# Tuning a minibinder against a Vibrio conjugal transfer protein

A lone glutamate is the only charged residue in this site on a conjugal transfer protein from Vibrio. The rest of the site mixes polar and nonpolar side chains across helices, strands and loops.

The target, possibly one domain of the protein: MMDIDQYSHCIYQVHPTTIEQVIKNESNFRPLAINVNALPNQKPPRITQPKTKQEAIQLANYYVSLGHSVDLGLMQINSKNLAPFGVSIADMFTPCKNIHVGSSILFQAISAPSKSIQNQALRCKSPCLTTTPAVRIEDLEMGMSKST

The starting binder, 81 residues long: MSKLVKILRKKVEEIPEDKKISEEEAEEIVEKAYKEYGKDKKPSISKKRFYKKYKKAKKVFKKDPKNNIMILRLLIFFLRN

Predicted complex (target, then binder):
């Protein structure tokens, strides 16, 4: 099982155990996981999972060029959600960036206005690195916790 | 932002913070959200696809059924993503 604590600095304002459970359910901790969503009235394409980051990027770009959306990486971030965060498809295969974007989307889904405390069950219990509203993706630490 | 996401988020925000809801109450909220969404005559997300995402959200917290509000919030995440 992945040690989510190695990525705590990547998580935006959501409890790390929730992020871990989403990662388990979405990708089974596979940082290069890809799911290609079907075009209307069609079955989803069957694909062979990529073994390298370069293969993952090429495969995702190929299906996007054909009009598909794709779900990318650890949290299965949909390719249609990348532009608002200023990130690329390639970024989604970097665990820290994937987790940051995924936790940000999850935070948006659970947030009420900041005046409410009702969302604290899913939020980080300690100060998170990303409490500043203008945190940019390129400003995040690019460190990877490599397991051999 | 999807209209269904806005409807569901509003219904979840109406739940008092300290209230726990039953699985049956959560399912009622899910059903009412989709019925309200469908009043616009041409939903972009099918009922089948919507309930598949709800099932996925339930699977994340399956061993803790008392987290039914959190399951609805996770459903919002899957609909936005």
């Amino acid at each position: 099982m992945m040690d989510i604590d190695q990525y705590s600095h990547c998580i935006y304002q959501v409890h790390p155990t929730t992020i871990e459970q989403v990662i388990k359910n979405e990708s089974n901790f596979r940082p290069l996981a890809i799911n290609v969503n079907a075009l209307p009235n069609q079955k989803p394409p069957r694909i062979t999972q990529p073994k390298t980051k370069q293969e993952a990027i090429q495969l995702a770009n190929y299906y996007v060029s054909l009009g598909h959306s794709v779900d990318l990486g650890l949290m299965q971030i949909n390719s249609k959600n990348l532009a608002p965060f200023g990130v690329s498809i390639a970024d989604m295969f970097t665990p820290c960036k994937n987790i940051h974007v995924g936790s940000s989307i999850l935070f948006q889904a659970i947030s009420a206005p900041s005046k409410s405390i009702q969302n604290q069950a899913l939020r980080c219990k300690s100060p998170c690195l990303t409490t500043t509203p203008a945190v940019r993706i390129e400003d995040l630490e690019m460190g990877m916790s490599k397991s051999t | 932002m999807s209209k269904l996401v806005k409807i569901l988020r509003k219904k979840v925000e109406e739940i008092p913070e300290d209230k726990k809801i039953s699985e049956e109450e959560a399912e009622e909220i899910v059903e009412k959200a989709y019925k309200e969404y469908g009043k616009d005559k041409k939903p972009s997300i099918s009922k089948k696809r919507f309930y598949k995402k709800y099932k996925k959200a339930k699977k994340v917290f399956k061993k803790d059924p008392k987290n039914n509000i959190m399951i609805l919030r996770l459903l919002i995440f899957f609909l936005r993503n």

All structures and changes in binding described here come from computation, and none has been checked by experiment. Each variant is built on the running best and compared with it.

## 1. Lys42→Asp

Binder Lys42 sits in a loop, with no steady target contact. Would the Lys42→Asp variant bind better or worse than the starting design?

Neither; it is predicted to bind about the same. The pose shifts, but aspartate also finds no lasting partner, which probably explains why the charge reversal matters little.

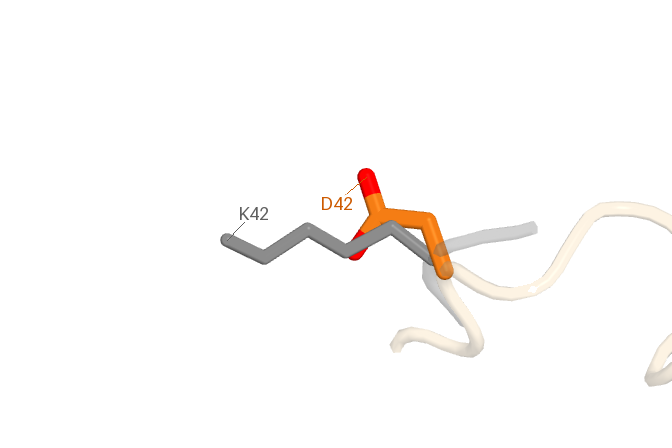
Lys42→Asp, with the old side chain gray and the new one orange; target residues, blue in other close-ups, are too distant to appear. In every panel, a dashed line is a polar contact in that particular model; the discussion ignores those that don't recur across predictions.

## 2. Arg9→Lys/Val12→Ile/Ile69→Leu

In binder helix 1, Arg9 hydrogen-bonds to the backbone of target Gln108. Nearby Val12 and helix 4's Ile69 have no steady target contact. Does Arg9→Lys/Val12→Ile/Ile69→Leu make a better or a worse binder?

A better one, by prediction, and it becomes the running best. Lys9 bonds to the backbones of target Gln108 and Ser111 and rests against Ala109, while binder Glu13 meets target Ala112. These contacts may help, but no single mutation can be credited.

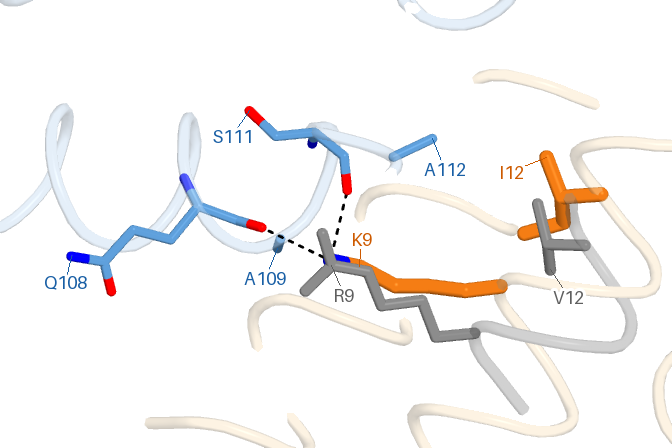
Arg9→Lys/Val12→Ile beside target Gln108, Ala109, Ser111 and Ala112.

## 3. Phe78→Leu

Phe78, in binder helix 4, lies against target Glu26. Suppose Phe78→Leu were present: would the binder be poorer?

Yes, far poorer in the model, with no reliable pose. Leucine may lack the ring's reach and broad face.

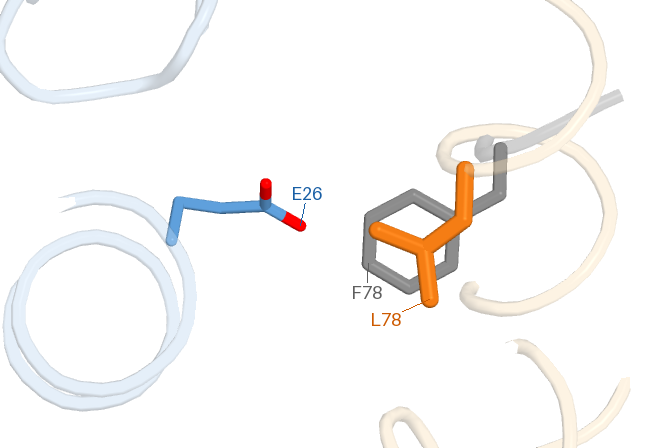
Phe78→Leu beside target Glu26.

## 4. Asn81→Leu

The binder's terminal Asn81 hydrogen-bonds to the backbones of target Gln76 and Asn78, and to the target's own Asn81. What happens to affinity with Asn81→Leu?

Predicted affinity falls. In a shifted pose, leucine touches target Ile77 and binder Phe77 reaches target Val22. This packing apparently cannot replace the amide's hydrogen bonds.

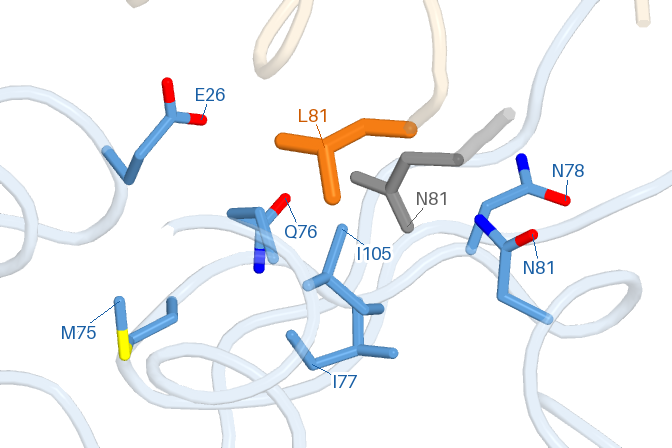
Binder Asn81→Leu near target Gln76, Ile77, Asn78 and Asn81.

## 5. Arg73→His

Arg73, in binder helix 4, contacts target Ile110, Asn119 and Leu122, and hydrogen-bonds to Asn119 and the Gln118 backbone. Does the Arg73→His variant gain or lose affinity?

It gains predicted affinity and is carried forward. Histidine keeps only Ile110. Binder Arg80 gains a hydrogen bond to target Gln108 and binder Asn81 meets target Ile77, while binder Glu13 leaves target Ala112. A compact ring may let the helix settle more favorably.

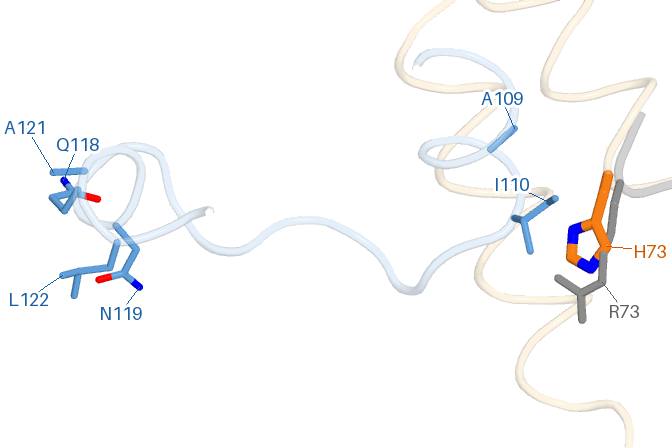
Arg73→His with target Ile110, Gln118, Asn119 and Leu122.

## 6. Ile76→Ser

Ile76, in binder helix 4, rests on target Ala109. Is the binder improved by Ile76→Ser?

It appears not; computed binding worsens greatly. Serine only grazes Ala109, and binder Val60 loses target Val22. A small polar side chain probably leaves this nonpolar spot poorly covered.

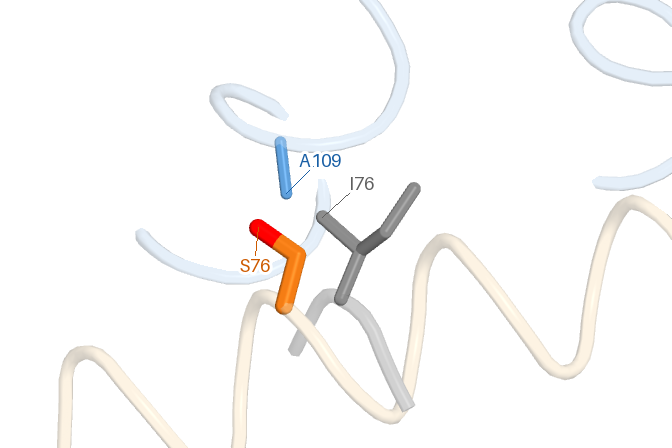
Ile76→Ser opposite target Ala109.

## 7. Asn81→His

Binder Asn81 now touches target Ile77 as well as hydrogen-bonding to target Gln76, Asn78 and Asn81. Would the Asn81→His variant bind better or worse than the running best?

Much worse, according to the prediction, which yields no convincing placement. Histidine can form hydrogen bonds, so its failure alongside leucine's suggests that the amide's size and geometry matter.

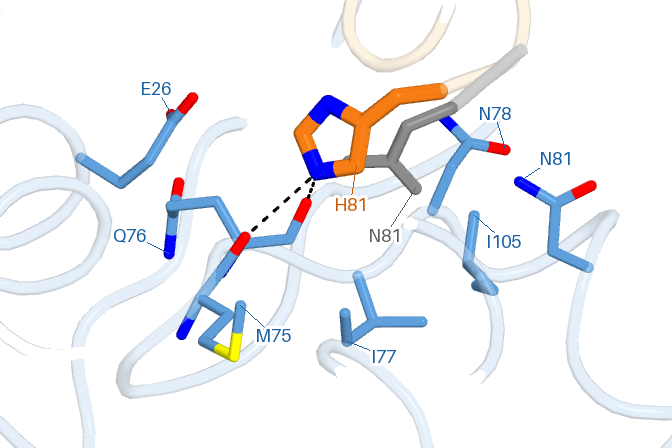
Binder Asn81→His near target Gln76, Ile77, Asn78 and Asn81.

## 8. Phe77→Asn

Phe77, in binder helix 4, nestles against target Ile105 and Leu106. Does Phe77→Asn make a better or a worse binder?

A far worse one is predicted, and its pose is uncertain. A short amide is probably a poor partner for these hydrophobic side chains.

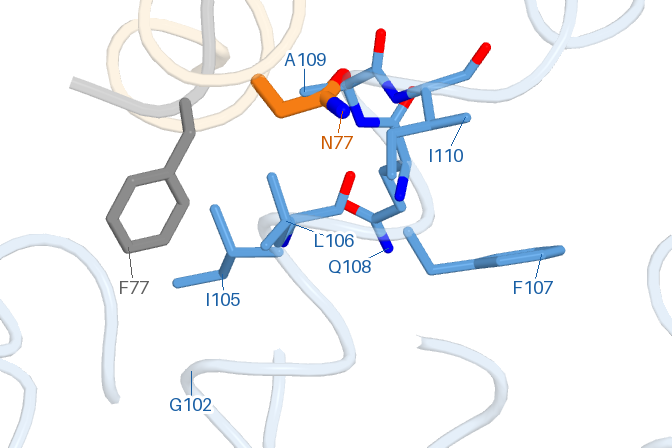
Phe77→Asn, laid onto the earlier design's pose, near target Ile105 and Leu106.

## 9. Arg80→Met

Arg80, in binder helix 4, hydrogen-bonds to target Gln108 and, through its backbone, to target Asn81. With Arg80→Met, would the binder be poorer?

No, it is predicted to be far better, and it becomes the running best. Methionine retains the backbone bond and lies against target Gln108 and Ala109. Flexible nonpolar packing may suit this spot better than a charged group that is costly to remove from water.

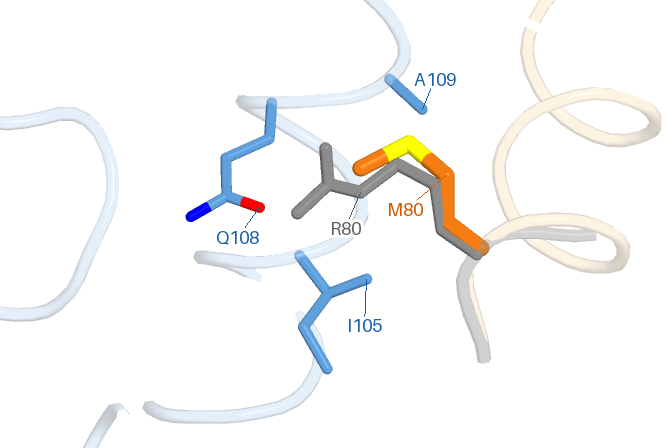
Arg80→Met with target Ile105, Gln108 and Ala109.

## 10. His73→Leu

Binder His73 leans on target Ile110. What happens to affinity when His73→Leu is introduced?

Modelled affinity falls. Leucine still touches Ile110, but the pose moves and binder Met70 loses that same residue. Shape seems to count for more here than hydrophobicity.

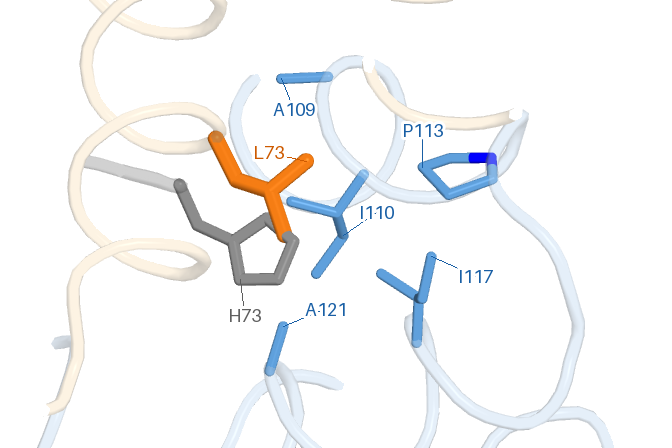
His73→Leu near target Ala109, Ile110 and Pro113.

## 11. Phe61→Asn

Phe61, in a binder loop, touches target Thr18. Does the Phe61→Asn variant gain or lose affinity?

Neither; predicted affinity is conserved, and Phe61 stays. Asparagine has no stable contact, and binder Met70 loses target Ile110. Binder Lys56, Lys59 and Lys63 gain packing against target Glu26, Asn25 and Gln21 respectively, perhaps compensating.

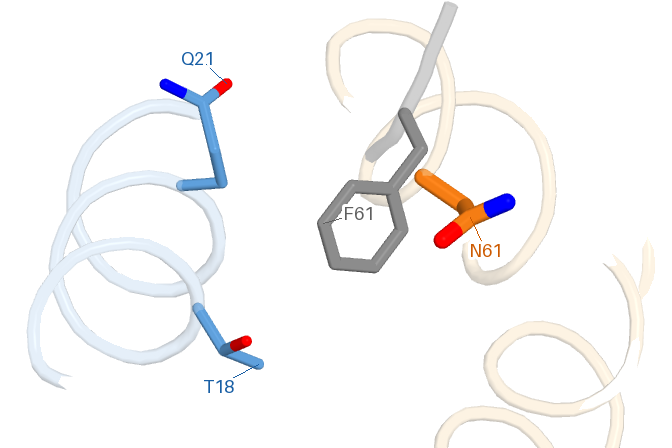
Phe61→Asn beside target Thr18 and Gln21.

## 12. Lys10→Ile

Lys10, in binder helix 1, makes no lasting target contact. Is the binder improved by Lys10→Ile?

It appears not; computed binding is similar, and the mutation is not kept. Isoleucine just brushes target Pro113, probably too lightly to matter.

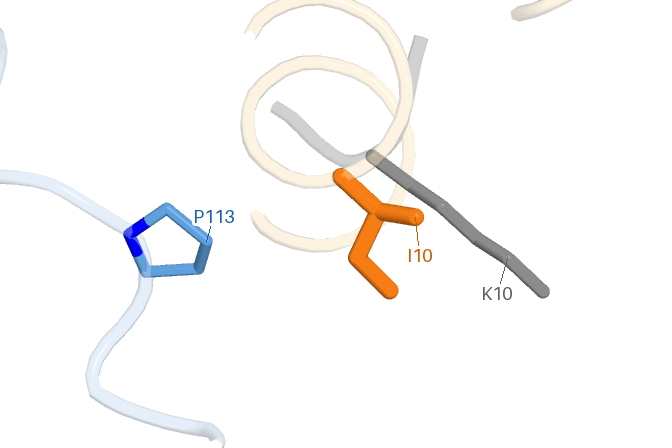
Lys10→Ile near target Pro113.

## 13. Glu13→Asp

Glu13, in binder helix 1, now rests against target Pro113. Would the Glu13→Asp variant bind better or worse?

About the same is expected, so Glu13 stays. The shorter aspartate has no steady contact, suggesting that this touch contributes little.

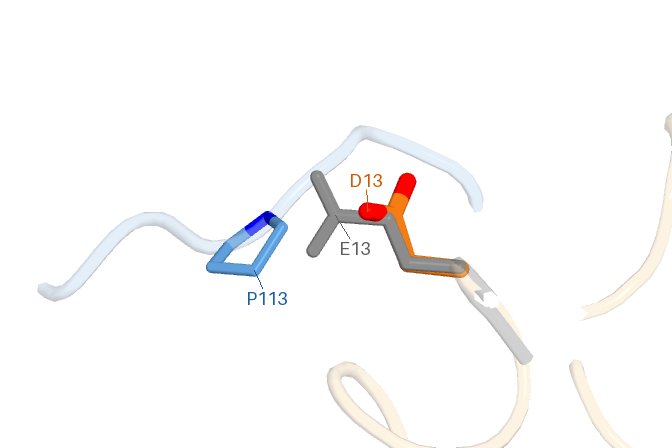
Glu13→Asp near target Pro113.

## 14. Phe77→Asn

Binder Phe77 still contacts target Ile105 and Leu106. With Met80 now in the binder, does Phe77→Asn make it better or worse?

Far worse again in the prediction, with no dependable pose. Methionine apparently cannot make up for the missing ring.

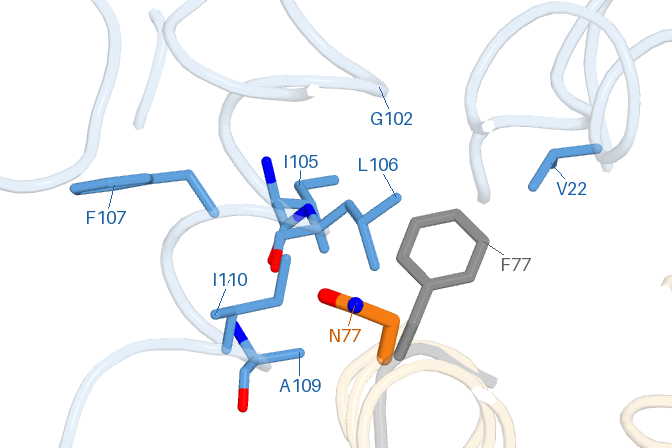
Phe77→Asn, laid onto the earlier design's pose, near target Val22, Ile105 and Leu106.

## 15. Phe77→Ile

Suppose Phe77→Ile replaced the binder's ring against target Ile105 and Leu106 with a branched hydrophobic side chain. Would the binder be poorer?

Yes, much poorer by prediction, and no clear pose emerges. Since both isoleucine and asparagine fail, the ring's size and flatness probably matter beyond its nonpolar character.

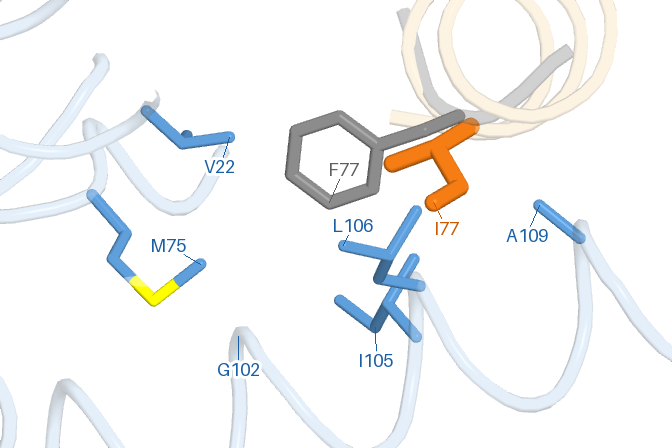
Phe77→Ile, laid onto the earlier design's pose, near target Met75, Ile105 and Leu106.

## 16. Lys9→Tyr

Binder Lys9 hydrogen-bonds to the backbones of target Gln108 and Ser111 and touches Ala109 and Pro113. What happens to affinity with Lys9→Tyr?

Computed affinity falls. In an altered pose, tyrosine bonds to the target's Ala109 backbone and contacts Ala109, Ala112 and Pro113, while binder His73 reaches target Leu122. Lysine's amino group may better suit the backbone carbonyls where this target helix ends.

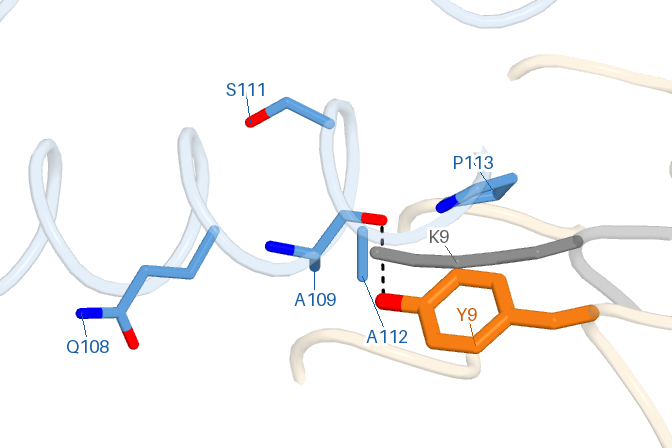
Lys9→Tyr with target Gln108, Ala109, Ser111, Ala112 and Pro113.

## 17. His73→Lys

The binder's His73 ring sits against target Ile110. Does the His73→Lys variant gain or lose affinity?

It loses predicted affinity. Like leucine, lysine keeps Ile110 while the pose shifts and binder Met70 loses it. Histidine's advantage over arginine, leucine and lysine suggests that a compact ring seats this helix better.

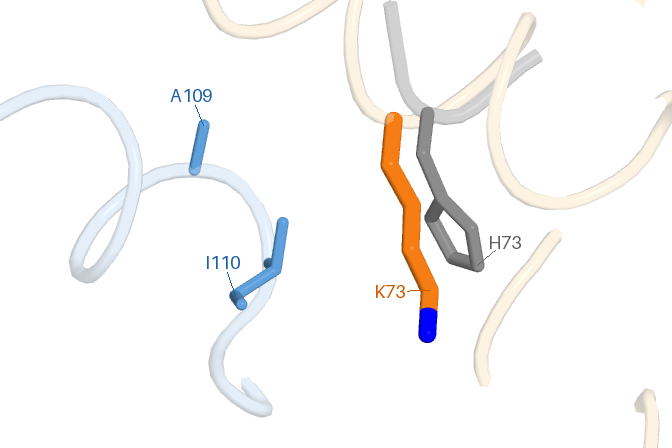
His73→Lys beside target Ala109 and Ile110.

## 18. Ile76→Lys

Binder Ile76 covers target Ala109. Is the binder improved by Ile76→Lys?

It appears not; modelled binding worsens. Lysine touches Ala109 and bonds to its backbone, but the pose changes and binder Lys9 loses its packing against target Ala109 and Pro113. Lysine's carbon chain may replace isoleucine in part, which serine cannot.

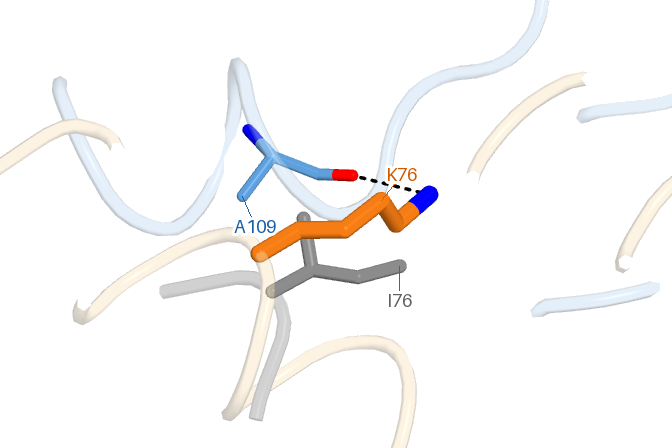
Ile76→Lys opposite target Ala109.

## What this target wants

The best design overall is variant 9, carrying Arg9→Lys/Val12→Ile/Ile69→Leu/Arg73→His/Arg80→Met. It is predicted to bind far better than the start, with a confidently modelled interface.

Its sequence: MSKLVKILKKKIEEIPEDKKISEEEAEEIVEKAYKEYGKDKKPSISKKRFYKKYKKAKKVFKKDPKNNLMILHLLIFFLMN

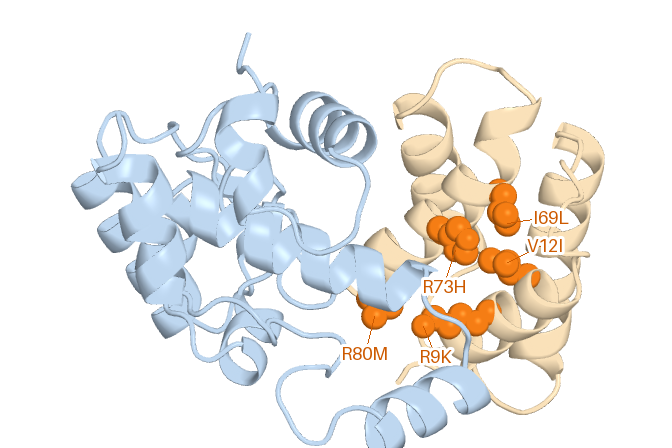
The final complex, with the target pale blue, the binder pale orange and side chains that differ from the start as orange spheres.

The predictions favor an interface carried by binder helix 4. They prefer phenylalanine at 77 against target Ile105 and Leu106, and at 78 against the site's glutamate, Glu26. They also favor nonpolar Ile76 and Met80 over target Ala109, and the compact His73 ring on target Ile110.

Around this core, they favor hydrogen bonds to the target's backbone: from binder Asn81 to Gln76 and Asn78, and from binder Lys9 to Gln108 and Ser111. Binder Lys56 forms a salt bridge with target Glu26, and binder Val60, Met70 and Leu74 add packing, though none is tested by mutation. Binder positions 10, 13, 42 and 61 tolerate the changes tried.

The predictions argue against removing the binder's rings at 73, 77 or 78, putting a polar or charged side chain at 76, placing tyrosine at 9, or replacing the terminal asparagine.